# Fitting an antibody to a greasy, charged surface

How can a binder cover hydrophobic side chains without stranding the charges beside them? That is the problem at this site on succinate dehydrogenase assembly factor 2 from Thiomicrospira, where helices mix leucines with acidic residues next to an arginine-bearing loop.

Target: MKNHQAWLNPIRIAARRGNLEAELLLDAYIDKVLSQQNNPELISQFTQLLEQDDQTLFDWLMHPDSSPPRFQSLITDIRKTYLTPS

Starting antibody Fv: VH: QVQLVQSGAEVKKPGSSVKVSCKASGGSFSDSNISWVRQAPGQGLEWMGGIMLILDKTNYAQKFQGRVTITADESTSTAYMELSSLRSEDTAVYYCARASAKFNGKALDVWGKGTTVTVSS VL: QSVLTQPPSVSAAPGQKVTISCSGSSSNIGRDYVSWYQQLPGTAPKLLIYDNKPASSGIPDRFSGSKSGTSATLGITGLQTGDEADYYCGTVDRRTRSLMVFGGGTKLTVL

Predicted complex (target, then binder):
Amino acid sequence: MKNHQAWLNPIRIAARRGNLEAELLLDAYIDKVLSQQNNPELISQFTQLLEQDDQTLFDWLMHPDSSPPRFQSLITDIRKTYLTPS
Amino acid sequence: QVQLVQSGAEVKKPGSSVKVSCKASGGSFSDSNISWVRQAPGQGLEWMGGIMLILDKTNYAQKFQGRVTITADESTSTAYMELSSLRSEDTAVYYCARASAKFNGKALDVWGKGTTVTVSS
Amino acid sequence: QSVLTQPPSVSAAPGQKVTISCSGSSSNIGRDYVSWYQQLPGTAPKLLIYDNKPASSGIPDRFSGSKSGTSATLGITGLQTGDEADYYCGTVDRRTRSLMVFGGGTKLTVL
Repeated sequence: MKNHQAWLNPIRIAARRGNLEAELLLDAYIDKVLSQQNNPELISQFTQLLEQDDQTLFDWLMHPDSSPPRFQSLITDIRKTYLTPS
Repeated sequence: QVQLVQSGAEVKKPGSSVKVSCKASGGSFSDSNISWVRQAPGQGLEWMGGIMLILDKTNYAQKFQGRVTITADESTSTAYMELSSLRSEDTAVYYCARASAKFNGKALDVWGKGTTVTVSS
Repeated sequence: QSVLTQPPSVSAAPGQKVTISCSGSSSNIGRDYVSWYQQLPGTAPKLLIYDNKPASSGIPDRFSGSKSGTSATLGITGLQTGDEADYYCGTVDRRTRSLMVFGGGTKLTVL
């Protein structure tokens, strides 16, 4: 499946992390969700999530209850996208 | 200080299954990634699959998809690898190995001593 | 494709320098850190190098790594007979979503 669109390149770059688990979660969401729709509110929320430093983002992705309420639904969806068999 | 202690050698007949255990001691288990790597006699290292314990997520090499099952029991700090429908080419040493957060989960920094599995009629 | 390519063998004299190459692709070496493993005869592999540097303080700094594009290199200076081993490169492969792939291994002989 080719879901590489040029407008996603800045987001893919911003989603790169040192930690494998965080990268796998973020990459799956970009590839399976963001690339398949054009919802500017979702893109904006995802971009705001990526503004967090690496350790904070890792902690929230691994432990969703530790994240601010405004991100908890997004983080849950990011995790579900990767963890759900497809 | 972390050690991975594997179960003992196995001799199996073609068509059967083998389940190898890997007990971790001396460190945190639940935030580790455990991989299974095999090495046939005179051959190189072959990654079979692994489990990311913090996510409770397994990943398998395409070659082994459908024949390998990787599980873990956090209460005993033990990971398992089961390989089914054994053939003679499955004769190998099977290693478990840990990828820790120190190496971003991307390098295998602790290895078990290996479990020899021999498949013969 | 997802296979990392290494020379099957290399050799050099004691005290000399040797390099071991590892060739991959944009889905593995081109985007992820490279690890190197030493396997002495009859033993389990040992992590030697991660992200081009010795993985622990017990590993001599005469072992080093480098990476350019989709290729990586293990360098060993001041060769000793105890360095005779098989050496494997490893990395994540994003195309196949493999959490680790290895090169075919390189046998180092110290003459």

All structures and binding changes here are computed, and none is confirmed by measurement. Numbering is sequential within each chain. Antibody residues are marked VH or VL, and unmarked ones belong to the target.

## The heavy-chain loops and their neighbours

Q: VH Leu55 rests against Glu21, Leu25 and Met62. What does VH Leu55Phe do?

A: It is predicted to bind worse than the start. The ring keeps those neighbours and reaches Tyr82 and Leu83, so lost contacts are not the explanation. Its shape may simply fit less comfortably.

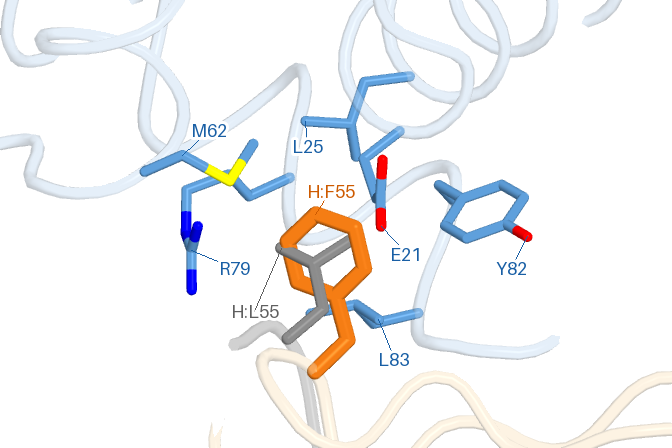
VH Leu55Phe, with the old side chain gray, the new one orange, and target residues including Glu21, Leu25 and Met62 blue. In every panel, a dashed line is a polar contact in that particular model; the text follows the consensus of the predictions, so the two can differ.

Q: VH Lys106 touches Leu20, hydrogen-bonds to the Gly18 backbone and forms a salt bridge with Glu23. What if VH Lys106Ile is combined with VH Leu55Met?

A: The predicted loss is large, and the model finds no reliable placement for the antibody. Isoleucine cannot supply lysine's polar bonds, a plausible cause, though either mutation could contribute.

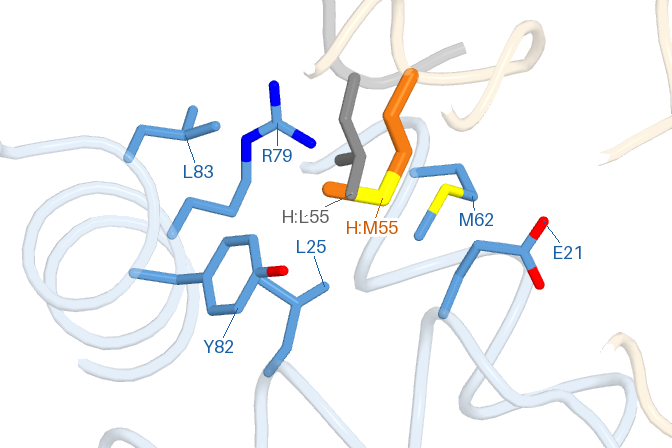
VH Leu55Met with target Glu21, Leu25, Met62 and Tyr82.

Q: VL Arg94 lies against Glu23 and pairs with its charge and that of Asp27. How does VL Arg94Val fare alongside VH Lys106Tyr?

A: This variant comes out far behind in the prediction, with its position on the target uncertain. Removing positive partners of Glu23 from both chains may leave that acid poorly compensated.

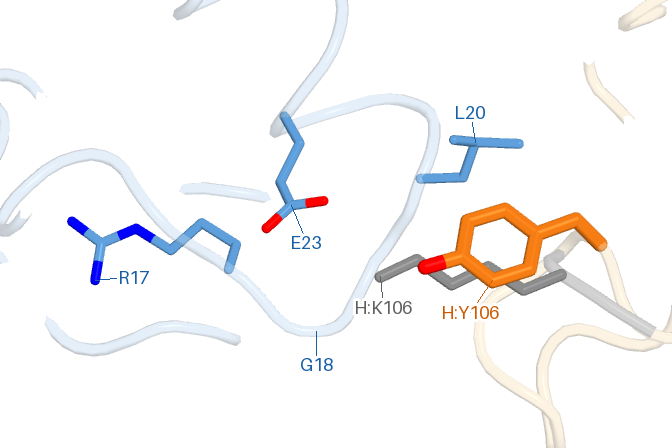
VH Lys106Tyr, overlaid on the earlier design's pose, with target Arg17, Gly18, Leu20 and Glu23.

Q: What about VH Leu55Tyr at the Leu25 contact, together with VH Lys106Arg at the Glu23 salt bridge?

A: The pair is expected to hurt. Tyrosine hydrogen-bonds to the Glu21 backbone, and arginine keeps lysine's contacts while adding the Arg17 backbone. However, VL Arg94 stops packing against Glu23, and VL Arg97 approaches the like-charged Lys32. The added bulk may shift the fit.

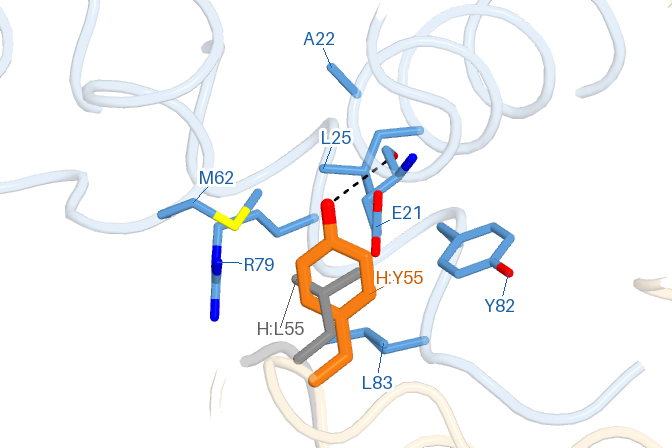
VH Leu55Tyr with target Glu21, Leu25, Met62, Tyr82 and Leu83.

Q: VH Gly105 only grazes Leu20. What follows from VH Gly105Val?

A: A predicted loss. Valine merely brushes Gly18. Despite new packing elsewhere, VH Asn104 loses its backbone hydrogen bond to Leu20, and VH Lys106 its bond to Gly18. Glycine probably permits the loop shape that aligns these bonds.

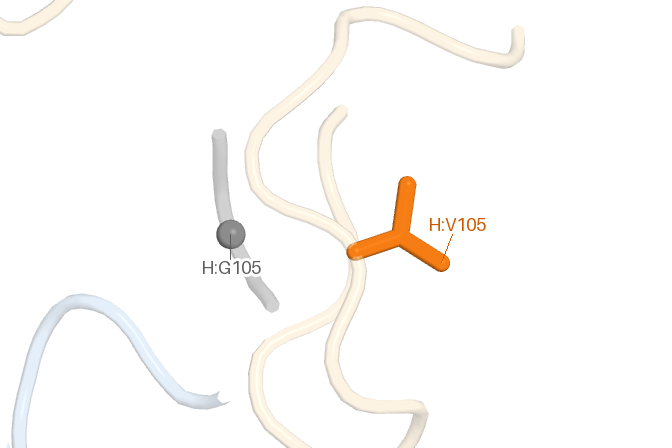
VH Gly105Val, with the old binder overlaid on the new pose and no target residue near enough to draw.

## The light chain and the acidic helix

Q: VL Arg31 pairs with Asp27 but sits near the positive Arg16. How does VL Arg31Tyr compare?

A: Predicted binding is about unchanged. Tyrosine leans on Arg16, and relief from repulsion may offset the lost salt bridge. The starting design remains the current lead.

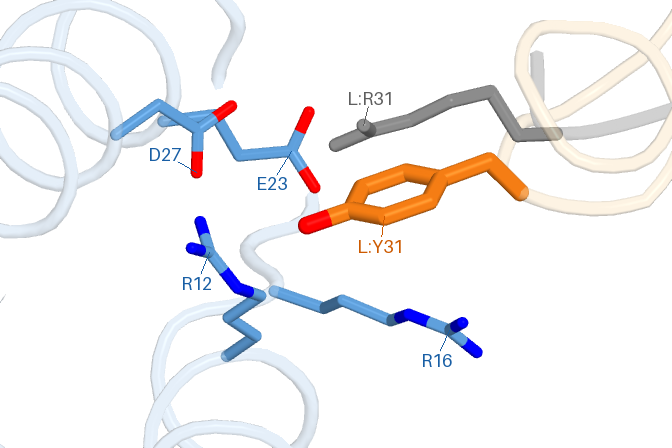
VL Arg31Tyr with target Arg12, Arg16, Glu23 and Asp27.

Q: VL Arg94 bridges to Glu23 and Asp27. What does VL Arg94Lys change?

A: It comes out roughly level in the prediction and is not kept. Lysine pairs with Asp27 and Asp31 but nears Arg12, while VL Arg31 picks up Glu23. The exchange of charged partners seems to balance out.

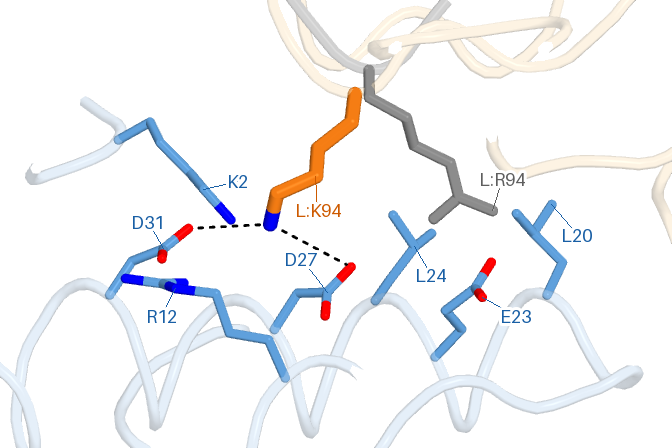
VL Arg94Lys with target Arg12, Glu23, Asp27 and Asp31.

Q: And what does VL Arg94Ile do beside those same acids?

A: It is predicted to bind better and becomes the current lead. Isoleucine lies against Glu23, Leu24 and Asp27. VL Arg31 pairs with Glu23, and VH Met52 gains contact with Leu20 and Glu21. Even an acidic helix offers hydrocarbon surface, and covering it probably pays when a neighbour handles the charge.

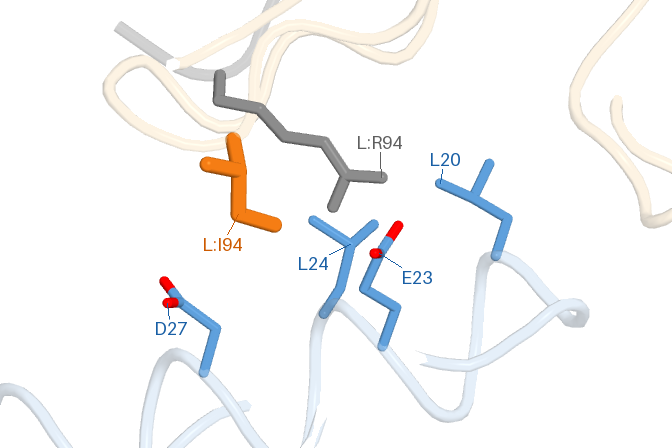
VL Arg94Ile with target Leu20, Glu23, Leu24 and Asp27.

Q: VL Arg97 touches Leu24 and Ala28, pairs with Asp27 and Asp31, and sits near Lys2. What comes of VL Arg97Lys?

A: The model sees little difference, and arginine stays. Lysine retains only the Asp27 salt bridge. Less repulsion from Lys2 may compensate, or the lost contacts may be worth little.

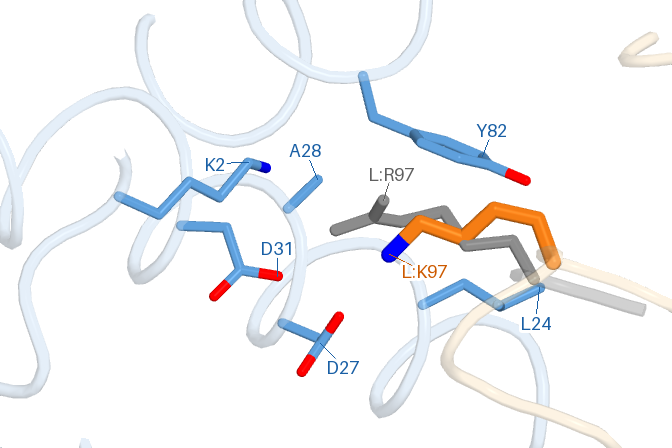
VL Arg97Lys with target Lys2, Leu24, Asp27 and Asp31.

## Around Phe58 and the Gly18 loop

Q: VH Ile54 contacts Glu21 and Met62, and VH Asn59 hydrogen-bonds to Tyr82. What happens with VH Ile54Leu plus VH Asn59Gln?

A: The variant comes out ahead in the prediction, and both mutations join the current lead. Leucine meets Phe58 and Met62, while glutamine keeps the Tyr82 bond. VH Leu55 now touches Tyr82, and VH Lys57 bonds to that tyrosine's backbone. A snugger hydrophobic fit is plausible, but neither mutation can be credited alone.

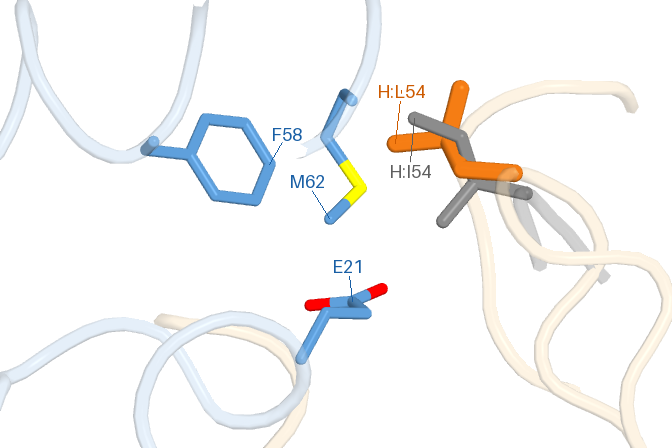
VH Ile54Leu with target Glu21, Phe58 and Met62.

Q: VH Leu54 now sits against Phe58 and Met62. How does VH Leu54Phe fare?

A: By the model, it is less likely to bind. The ring keeps both neighbours and adds Glu21, where it may crowd the acid or screen it from water.

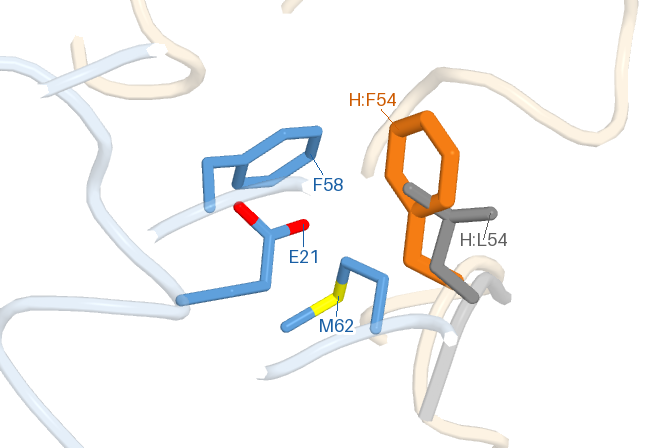
VH Leu54Phe with target Glu21, Phe58 and Met62.

Q: VH Asn33 skims Leu20 and Glu21, while VH Asn104 touches Gly18 and bonds backbone to backbone with Leu20. What do VH Asn33Met and VH Asn104Thr do together?

A: They are expected to hurt. Methionine settles against Leu20 and Glu21, and threonine adds a hydrogen bond to the Gly18 backbone. Yet VH Met52 loses Glu21 and VH Lys106 loses its Gly18 bond, so the newcomers may be displacing useful contacts.

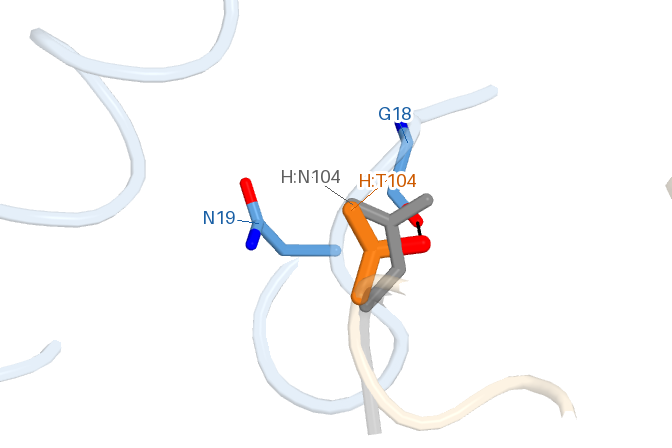
VH Asn104Thr with target Gly18 and Asn19.

Q: In the current lead, VH Lys106 engages Leu20, Glu23 and the Arg17 and Gly18 backbones. VL Arg97 meets Leu24, Ala28 and Asp31. What of VH Lys106Arg with VL Arg97Lys?

A: The result is a predicted loss. The new arginine reproduces the old contacts, but the new lysine scarcely reaches Asp27. VL Ile94 slips off Glu23 and Leu24, and VH Lys57 loses its Tyr82 bond. Preserving charge apparently does not ensure the same packing.

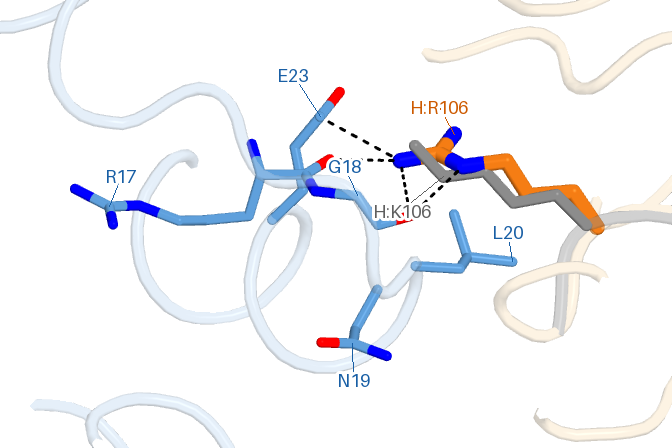
VH Lys106Arg with target Arg17, Gly18, Leu20 and Glu23.

Q: VH Ala101 makes no lasting contact with the target. What does VH Ala101Arg do?

A: It brings a predicted gain and enters the current lead. Arginine forms a salt bridge with Glu21 and lies against Phe58. Its long stem and charged tip likely suit an acid next to an aromatic ring.

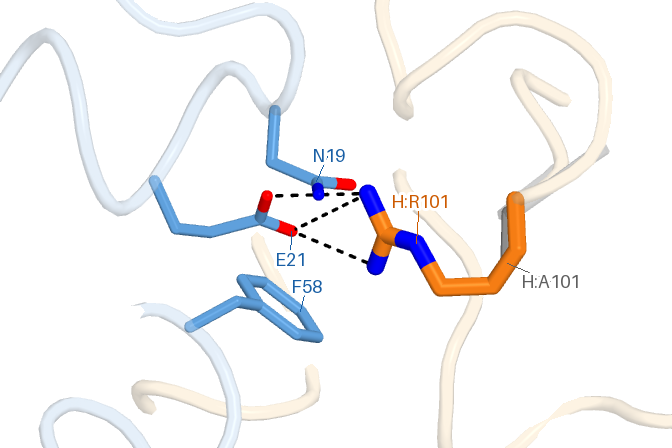
VH Ala101Arg with target Asn19, Glu21 and Phe58.

Q: VH Lys106 links the Gly18 loop to Glu23, and VL Ile94 covers Glu23, Leu24 and Asp27. How do VH Lys106Val and VL Ile94Thr fare together?

A: The variant is predicted to bind worse. Valine retains only Leu20, threonine only Glu23, and VH Met52 loses Leu20. Missing polar bonds and thinner packing could both contribute.

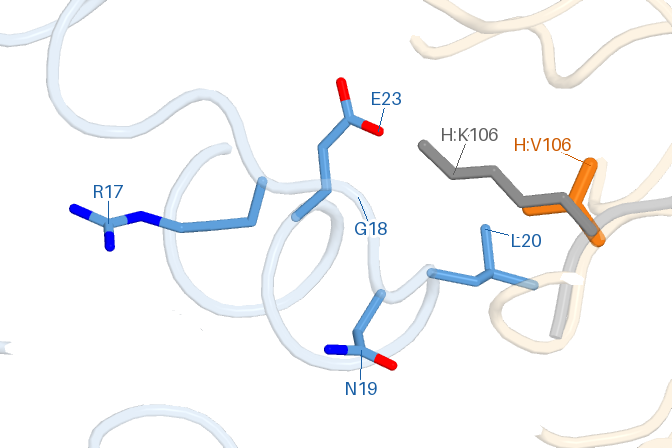
VH Lys106Val with target Arg17, Gly18, Leu20 and Glu23.

## The whole interface

The best design carries VL Arg94Ile, VH Ile54Leu, VH Asn59Gln and VH Ala101Arg. It is predicted to bind far better than the start, and its interface is modelled with confidence.

Final design: VH: QVQLVQSGAEVKKPGSSVKVSCKASGGSFSDSNISWVRQAPGQGLEWMGGIMLLLDKTQYAQKFQGRVTITADESTSTAYMELSSLRSEDTAVYYCARASRKFNGKALDVWGKGTTVTVSS VL: QSVLTQPPSVSAAPGQKVTISCSGSSSNIGRDYVSWYQQLPGTAPKLLIYDNKPASSGIPDRFSGSKSGTSATLGITGLQTGDEADYYCGTVDIRTRSLMVFGGGTKLTVL

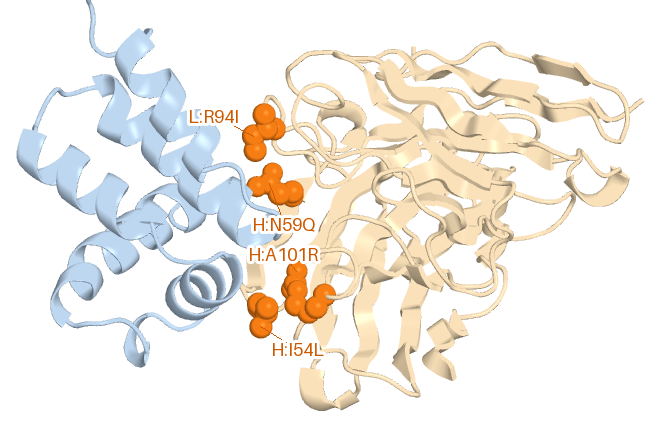
The final complex, with the target pale blue, the binder pale orange and the changed side chains as orange spheres.

The predictions favor aliphatic side chains on the hydrophobic patches: leucines at VH 54 and 55 around Met62, and isoleucine at VL 94 over Leu24. Nearby, VH Met52 packs against Leu20 and Leu24, and VH Gln59 hydrogen-bonds to Tyr82. They also favor long, positive partners for the acids, with VH Arg101 at Glu21, and VH Lys106 and VL Arg31 at Glu23. Glycine at VH 105 appears to preserve the hydrogen bonds to the target's backbone.

The predictions argue against aromatic rings at VH 54 or 55 and against valine at VH 105. Keeping VH Lys106 looks prudent, since every variant replacing it falls behind, although each also carries another mutation. On this surface, a new contact is best judged together with whatever it displaces.